The surface we want to cover belongs to a DUF4926 domain-containing protein. It is a patch of strands flanked by loops and short helices, with many acidic side chains. The binder, a minibinder of 93 residues, starts with its first two helices lying across this patch.

Here is the target: MFQEHELAVLVHDLPEDGLAAGDVGTVVGVYSDHLAYEAEFMTTNGTTVAVKTLEADSIRPRSASEITHVREVALPPDDDRRPPVTAQ

And here is the starting binder: SMSPKEEKLAKLLKELADNFIIKYLRSGRVTDEQLVSEAETLVKIIMKAAEELGISPADAIDMFLDYAKKNYPDVVFSEKMLEVFEKAKKALQ

Predicted structure:
């Protein structure tokens, strides 16, 4: 059960939104007896990737034993895009 | 008088409709696939809420669509979005 402003982990992919299982969002709305939530998923620079209405079983709390992981969101294709430069 | 269950459902449907229309349809930044995916999730939530309250899920879907049409007459649902709602109602027959 989540309250507003809590962090929630997506439990399955949402490829139409560019989201993947493990992505972390912020609960921004709570619906009817916690059957559903509204969650905002943002990049680290504050760009909103999506604001999603989610069934309660589509999200879970973070575990105390989890290590923070980062994922780069794919950019939309551009007709002149070069392959990304591999950092490492 | 209107039952507490009917009032609770109506409040939920109003909030879901307002959120769906204002944030997703009028934003102009979502694809048809994103809108269809949102509509599919919305139907699941509506049907589950109606079932838990002992109200017909098909009637709840109609209540949602009627509220949207009355309060947002300028918004036109795409054929793909309408198919999501129609498919859900047909599965209940």
């Amino acid at each position: 059960m989540f309250q507003e402003h809590e962090l929630a982990v997506l439990v399955h992919d949402l490829p139409e939104d560019g989201l993947a299982a493990g992505d972390v969002g912020t609960v921004v709305g709570v619906y009817s007896d916690h059957l559903a939530y509204e969650a905002e998923f943002m990049t680290t620079n504050g760009t909103t990737v999506a604001v999603k209405t989610l069934e309660a079983d589509s999200i879970r709390p973070r575990s105390a034993s989890e290590i923070t992981h980062v994922r780069e969101v794919a950019l939309p294709p551009d007709d002149d895009r070069r392959p990304p430069v591999t950092a490492q | 008088s209107m039952s507490p269950k009917e009032e609770k459902l109506a409040k939920l449907l109003k909030e879901l409709a307002d959120n769906f229309i204002i944030k997703y349809l009028r934003s102009g930044r979502v694809t048809d696939e994103q809108l269809v995916s949102e509509a599919e999730t919305l139907v699941k939530i509506i049907m589950k809420a109606a079932e838990e309250l002992g109200i017909s899920p098909a009637d709840a879907i109609d209540m949602f669509l009627d509220y949207a049409k009355k309060n947002y007459p300028d918004v036109v649902f795409s054929e793909k979005m309408l198919e999501v709602f129609e498919k859900a109602k047909k599965a209940l027959q």

Every structure and outcome here is computed, with binding judged from predicted complexes and never measured. Each design changes the template, meaning the best binder so far.

## Design 1

We begin with Leu12→Phe in the binder's first helix, where leucine rests against the target's Tyr31 and Ser32. Once the change is made, the binder is predicted to grip about as tightly as the template does. The ring reaches target Tyr31, Leu35 and Ala36, but binder Lys8 loses its salt bridge to target Asp33, and Gln34 leaves target Glu16. Gains and losses may cancel, and we keep leucine.

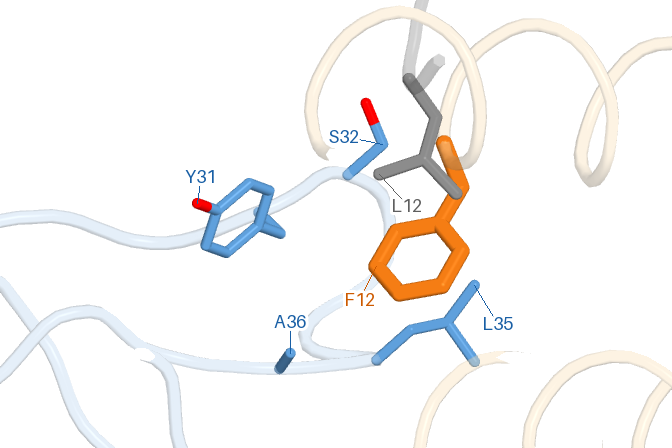
Leu12→Phe beside target Tyr31, Ser32, Leu35 and Ala36, with the old side chain gray, the new one orange and the target's residues blue. The close-ups each come from a single predicted structure, whose polar contacts are dashed; only those that persist from model to model count as bonds in the text.

## Design 2

Thr41→Gln sits in the second helix, where threonine only grazes target Thr53, Leu54 and Glu55. As far as predicted binding goes, the change is detrimental. Glutamine also just brushes the surface, while hydrogen bonds appear elsewhere and binder Gln34 leaves target Glu16. The contacts offer no clear explanation.

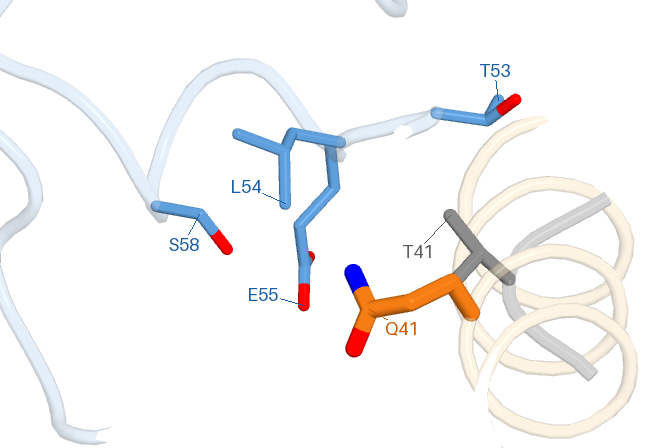
Thr41→Gln near target Thr53, Leu54, Glu55 and Ser58.

## Design 3

Now take Asn19→Leu + Gln34→Asn + Glu38→Tyr + Thr41→Arg. On the target, Asn19 hydrogen-bonds to Thr53, Gln34 holds Glu16 and Asp17, Glu38 pairs with Lys52, and Thr41 hardly touches. Next to the template, this variant is predicted to bind about equally well. It docks differently, with Leu19 against target Leu54 and Glu55, Tyr38 bonded to Glu55, and Arg41 paired with Glu55 and Asp57. A new interface seems to substitute for the old, and the template stays.

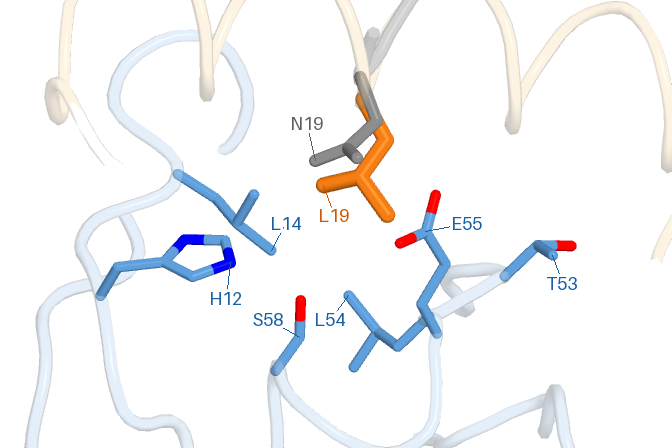
Asn19→Leu near target Thr53, Leu54 and Glu55, with the old binder laid onto the new pose.

## Design 4

In Leu12→Val + Glu38→Ile, we replace the leucine on target Tyr31 and Ser32 and the glutamate paired with target Lys52. The binder is now expected to grip far more loosely than the template. No reliable docking emerges. Valine has less reach and isoleucine cannot form a salt bridge, so either could be responsible.

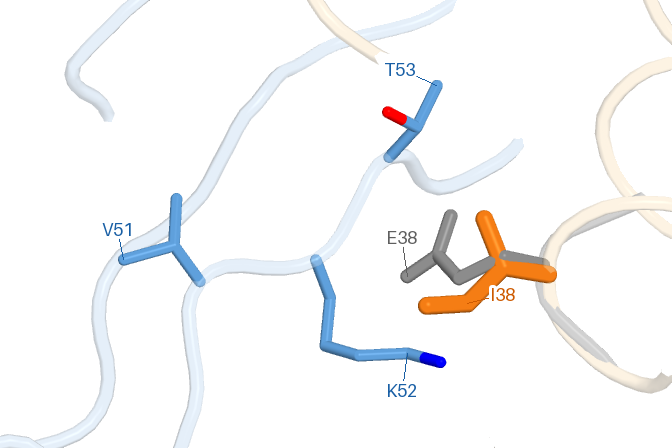
Glu38→Ile near target Val51, Lys52 and Thr53, with the variant laid onto the earlier design's pose.

## Design 5

Gln34→Tyr + Lys44→Glu + Ile45→Met + Glu52→Ile runs along the second helix. The old residues meet the target at Glu16 and Asp17, at Glu55, at Ala36 and, faintly, at Leu35, respectively. For predicted binding, the combination is harmful. The binder adopts another pose, with Met45 on target Gly29, Tyr31 and Glu38, and Ile52 on target Val28 and Glu40. Tyr34 and Glu44 contribute little contact, and the new packing apparently cannot replace the original arrangement.

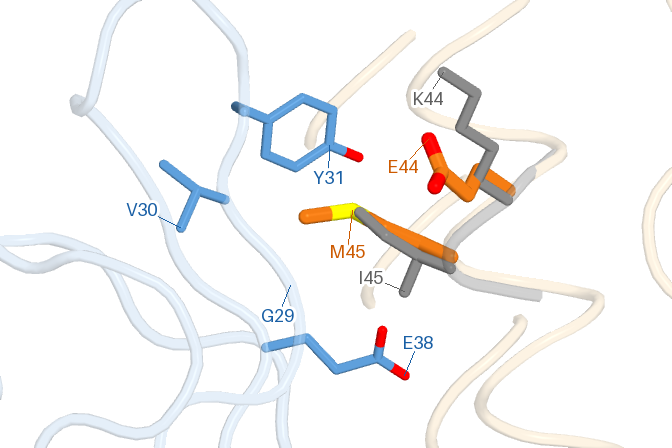
Ile45→Met and Lys44→Glu with target Gly29, Val30, Tyr31 and Glu38, the old binder laid onto the new pose.

## Design 6

Next comes Glu33→Asn + Glu38→Trp. Glu33 skims target Glu16, and Glu38 makes the salt bridge to target Lys52. Compared with the template, the variant binds much worse in the prediction, and its placement is uncertain. Losing the charge pair is a plausible cause, although the changes are not tested separately.

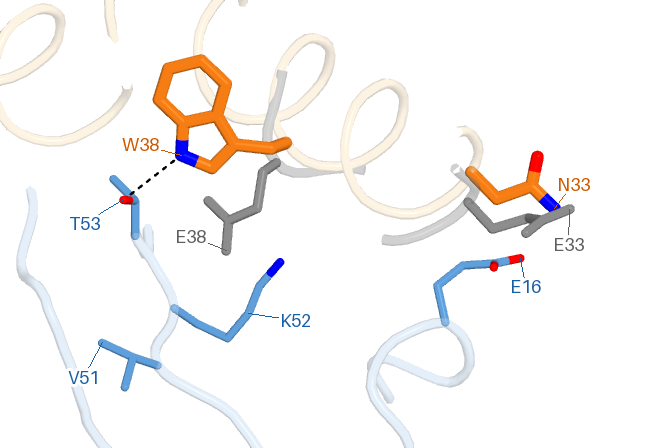
Glu38→Trp and Glu33→Asn near target Glu16, Val51, Lys52 and Thr53.

## Design 7

Tyr24→Ile replaces a first-helix residue that hydrogen-bonds to the backbone of target Val51. With this change, the binder is predicted to hold on more tightly than the template. Isoleucine makes no lasting contact, but the pose shifts and binder Glu38 gains a hydrogen bond to the backbone of target Thr53. Perhaps removing the bulky ring lets the neighbours settle closer. This becomes our template.

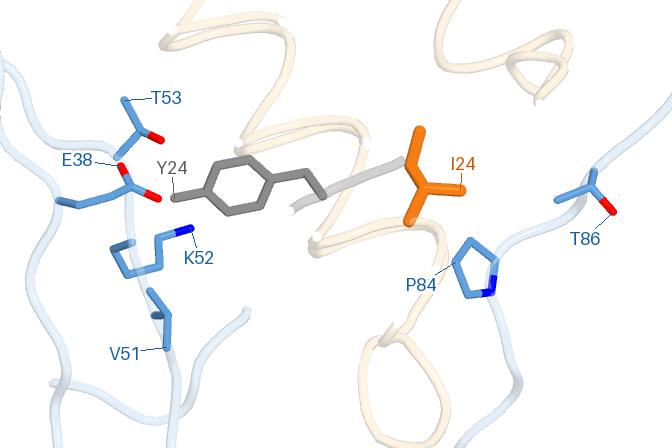
Tyr24→Ile near target Glu38, Val51, Lys52 and Thr53.

## Design 8

Consider Lys23→Thr + Ile45→Ala. Lys23 now forms a salt bridge with target Glu38 and hydrogen-bonds to Thr53 and the Val51 backbone, while Ile45 lies on target Ala36 and Glu55. For modelled binding, the pair is severely detrimental. No convincing complex forms, probably because shorter side chains give up polar bonds on one helix and packing on the other.

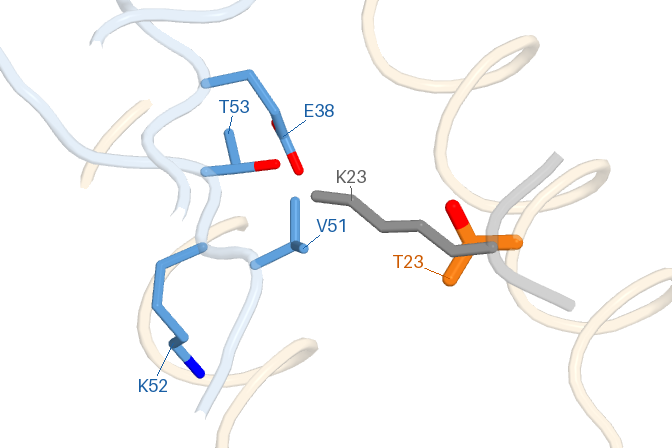
Lys23→Thr near target Glu38, Val51, Lys52 and Thr53.

## Design 9

Here we have Glu15→Met + Ser37→Asp + Glu52→Asp + Leu53→Tyr. Glu15 lies on target Tyr31 and hydrogen-bonds to Ser32. Ser37 grazes target Glu16 and Lys52, Glu52 grazes Leu35, and Leu53 has no steady partner. Next to the template, the variant is predicted to bind better.

Met15 covers target Gly29, Val30 and Tyr31. Asp37 pairs with target Lys52, despite sitting near the like-charged Asp17, and Asp52 still only skims Leu35. Tyr53 lies on target Leu35 and Asp33, hydrogen-bonding to the latter. The broader interface probably helps, though no single change can claim the credit. The whole set goes forward.

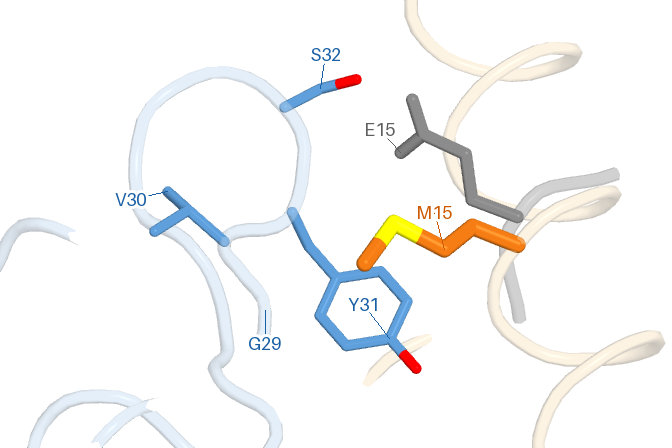
Glu15→Met beside target Gly29, Val30, Tyr31 and Ser32.

## Design 10

Now Leu12→Asn + Lys23→Arg + Gly28→Ala + Gln34→Leu. On the target, Leu12 covers Tyr31, Ser32 and Leu35; Lys23 ties together Glu38, Val51 and Thr53; Gly28 brushes Asp80 and Arg81; and Gln34 holds Glu16 and Asp17. Once these changes are made, the predicted grip is far looser than the template's. There is no dependable pose, and with packing and polar sites altered together, we cannot assign blame.

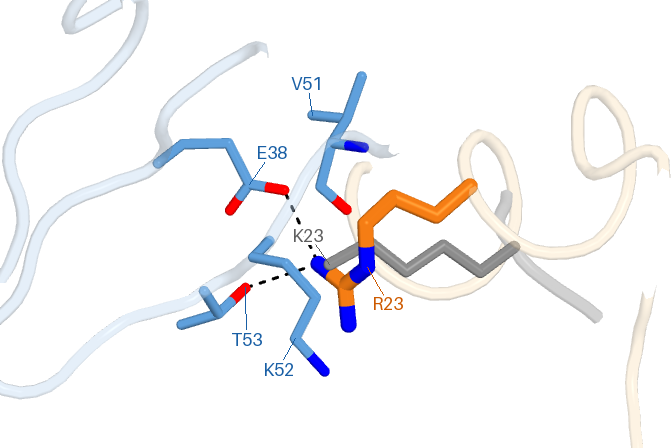
Lys23→Arg near target Glu38, Val51, Lys52 and Thr53.

## Design 11

Lys23→Asn + Glu33→Gln changes the lysine paired with target Glu38 and the glutamate at the fringe of target Glu16. As far as computed binding goes, this is strongly detrimental. The model cannot place the binder with confidence. Asparagine lacks lysine's reach and charge, which makes it the likelier culprit.

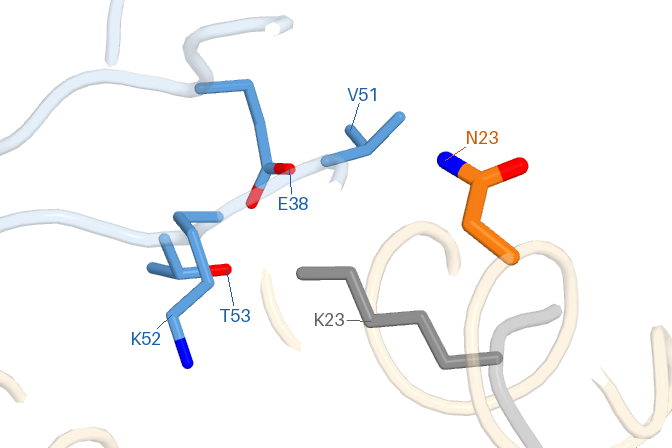
Lys23→Asn near target Glu38, Val51, Lys52 and Thr53, with the variant laid onto the earlier design's pose.

## Design 12

Met15→Glu + Asp52→Lys replaces the methionine on target Gly29, Val30 and Tyr31 and the aspartate that skims target Leu35. Set beside the template, this variant is expected to bind better. The restored Glu15 hydrogen-bonds to target Ser32 again, and binder Lys52 settles against target Leu35. The pose shifts: binder Lys48 gains salt bridges to target Glu55 and Asp57, and Asn19 bonds to target Thr53, while Lys8 lets go. A long, positive side chain at 52 may suit this acidic surface, but either change could matter. We carry both forward.

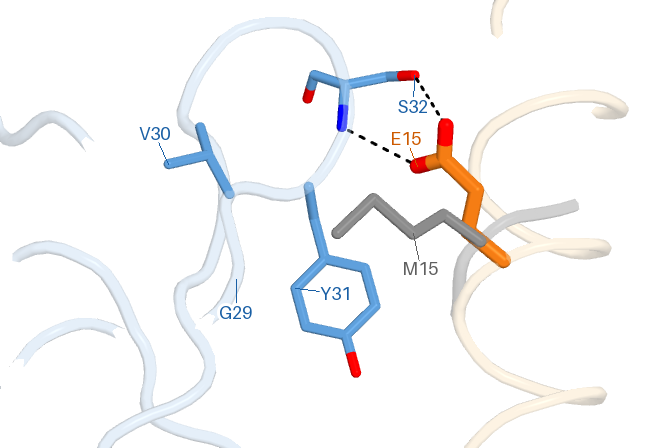
Met15→Glu beside target Gly29, Val30, Tyr31 and Ser32.

## Design 13

In Lys23→Gln + Lys69→Arg, the first lysine bonds to target Glu38, Val51 and Thr53, and the second, in the third helix, has no steady contact. With these changes, the modelled grip is looser than the template's. Gln23 manages only a hydrogen bond to target Glu38, and Arg69 stays clear. A neutral amide seems a poor substitute for lysine's charged tip.

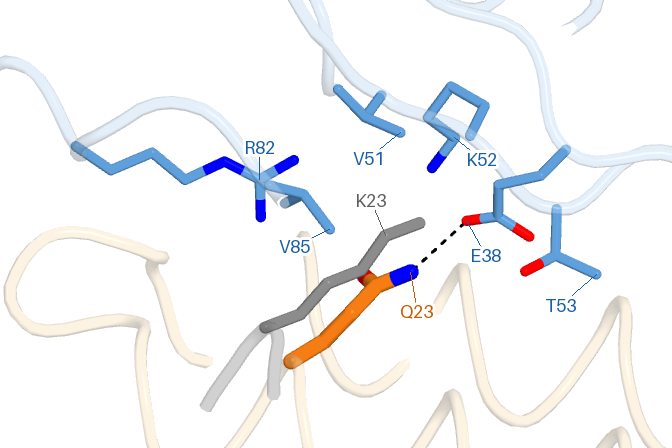
Lys23→Gln near target Glu38, Val51, Thr53 and Arg82.

## Design 14

Glu38→Arg reverses the charge of the binder residue that pairs with target Lys52 and hydrogen-bonds to Thr53. For predicted binding, this is very damaging. Arginine finds no steady partner, and hydrogen bonds vanish between binder Asn19 and target Glu38, and between binder Gln34 and target Asp17. Although the surface is largely acidic, this spot faces a lysine, which presumably repels arginine.

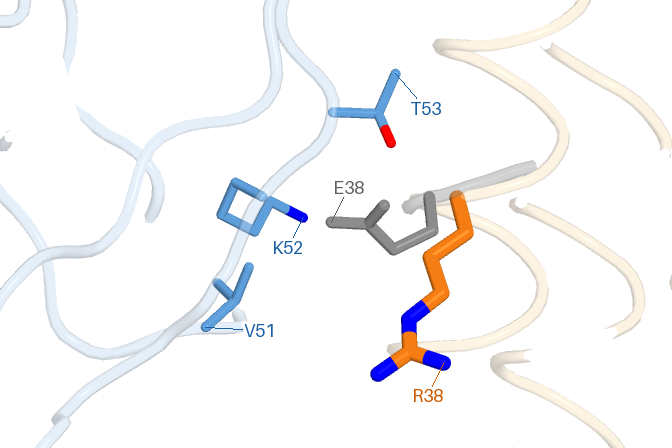
Glu38→Arg near target Val51, Lys52 and Thr53.

## Design 15

Next is Glu38→Asp + Ala50→Tyr + Lys69→Glu + Val76→Asn. Of these, only Glu38 steadily touches the target, at Lys52 and Thr53. Next to the template, the variant is predicted to bind far worse. Asp38 keeps the salt bridge but not the hydrogen bond, and binder Leu12 leaves target Leu35. Reach may matter as well as charge, though the other changes, still out of contact, could affect the binder's fold.

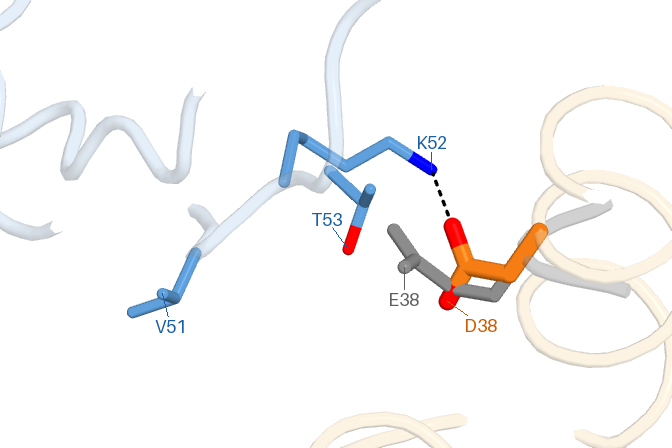
Glu38→Asp near target Val51, Lys52 and Thr53.

## Design 16

Take Leu16→Trp + Asp32→Gly + Gln34→Thr + Ile45→Tyr. Leu16 rests on target Tyr31, Asp32 has no lasting partner, Gln34 holds target Glu16 and Asp17, and Ile45 lies on target Ala36 and Glu55. So altered, the binder is expected to grip much more loosely than the template. No trustworthy pose emerges. Large rings may crowd the interface, and glycine may weaken the helix.

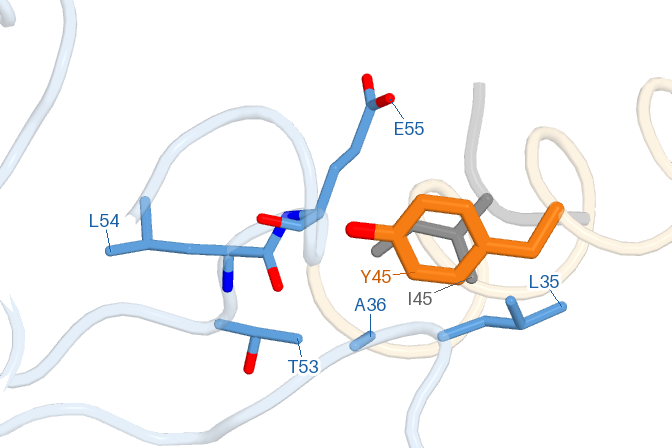
Ile45→Tyr near target Leu35, Ala36, Thr53, Leu54 and Glu55.

## Design 17

In Lys23→Arg + Leu25→Met + Val75→Ala + Val76→Ala, only the lysine has steady target partners: Glu38, Val51 and Thr53. The predicted effect on binding is detrimental. None of the new side chains holds the target, and binder Asp37 leaves target Glu16. Arginine keeps the charge, but its broad tip may not fit where lysine's does, and the accompanying changes could also contribute.

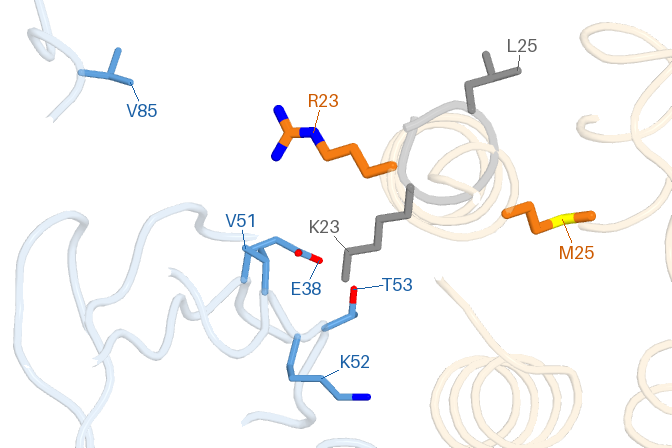
Lys23→Arg and Leu25→Met with target Glu38, Val51, Lys52 and Thr53.

## Design 18

Leu16→Met alters a first-helix side chain resting on target Tyr31. Against the template, the variant is predicted to bind worse. Methionine still touches Tyr31, but the pose shifts. Despite some new packing, binder Leu12 leaves target Leu35, and Asn19 loses its hydrogen bonds to target Glu38 and Thr53. Leucine's branched shape may help position the helix.

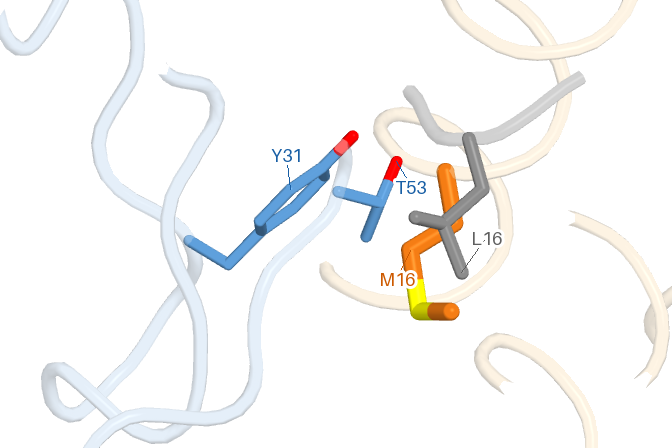
Leu16→Met beside target Tyr31 and Thr53.

## Design 19

Glu15→Ser + Lys23→Leu changes the glutamate on target Tyr31 and Ser32 and the lysine bonded to target Glu38, Val51 and Thr53. Once this pair is in, the computed grip is far looser than the template's. Ser15 touches Tyr31 without bonding to Ser32, and Leu23 merely brushes target Arg82. In the shifted pose, the binder's Glu38 approaches the target's Glu38. Lost polar bonds and this repulsion probably both count.

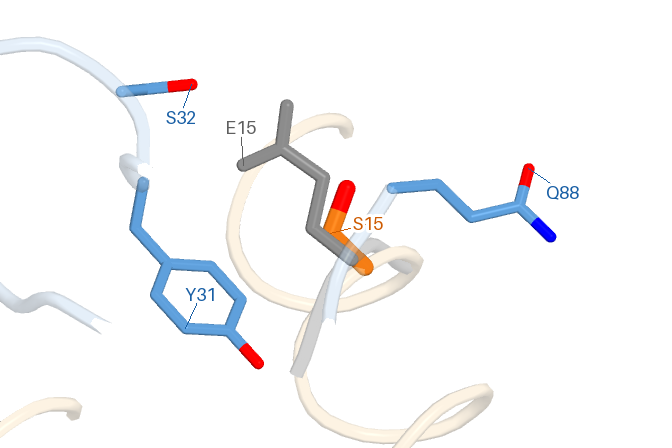
Glu15→Ser near target Tyr31, Ser32 and Gln88.

## What this target wants

The best binder is design 12, with a confidently modelled interface and predicted binding far better than at the start. It carries Tyr24→Ile + Ser37→Asp + Glu52→Lys + Leu53→Tyr.

Its sequence is: SMSPKEEKLAKLLKELADNFIIKILRSGRVTDEQLVDEAETLVKIIMKAAEKYGISPADAIDMFLDYAKKNYPDVVFSEKMLEVFEKAKKALQ

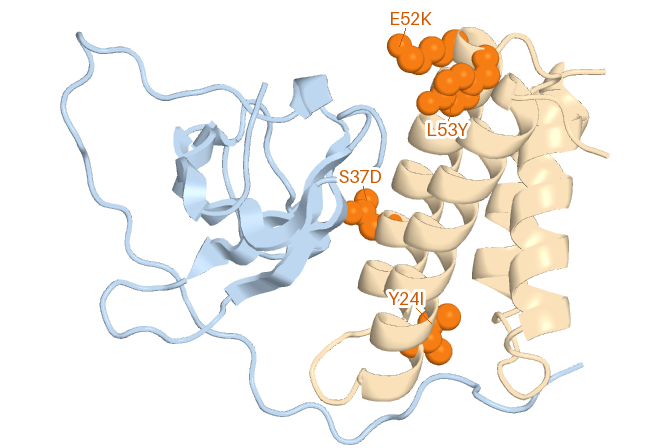
The final complex, with the target pale blue, the binder pale orange and the side chains that differ from the start as orange spheres.

On the binder's first helix, the predictions favor leucines at 12 and 16 against target Tyr31, with Glu15 and Asn19 supplying hydrogen bonds alongside. They favor lysine at 23, reaching target Glu38, Val51 and Thr53; every design replacing it fares worse, though always with other changes present. At 24, they prefer isoleucine to tyrosine, even at the cost of a hydrogen bond.

On the second helix, they favor glutamate at 38 facing target Lys52, joined by Asp37, with Gln34 bonding to target Glu16 and Asp17. Further along, Ile45 packs on target Ala36, Lys48 pairs with target Glu55 and Asp57, and the binder's Lys52 and Tyr53 cover target Leu35. The support for these neighbours comes from contacts and grouped changes.

The predictions argue most directly against arginine at 38, glutamine at 41 and methionine at 16, and more tentatively against shortening Lys23 or Glu38 or resizing Ile45. They favor matching each charge to its local partner, with a side chain of the right length and shape to reach it.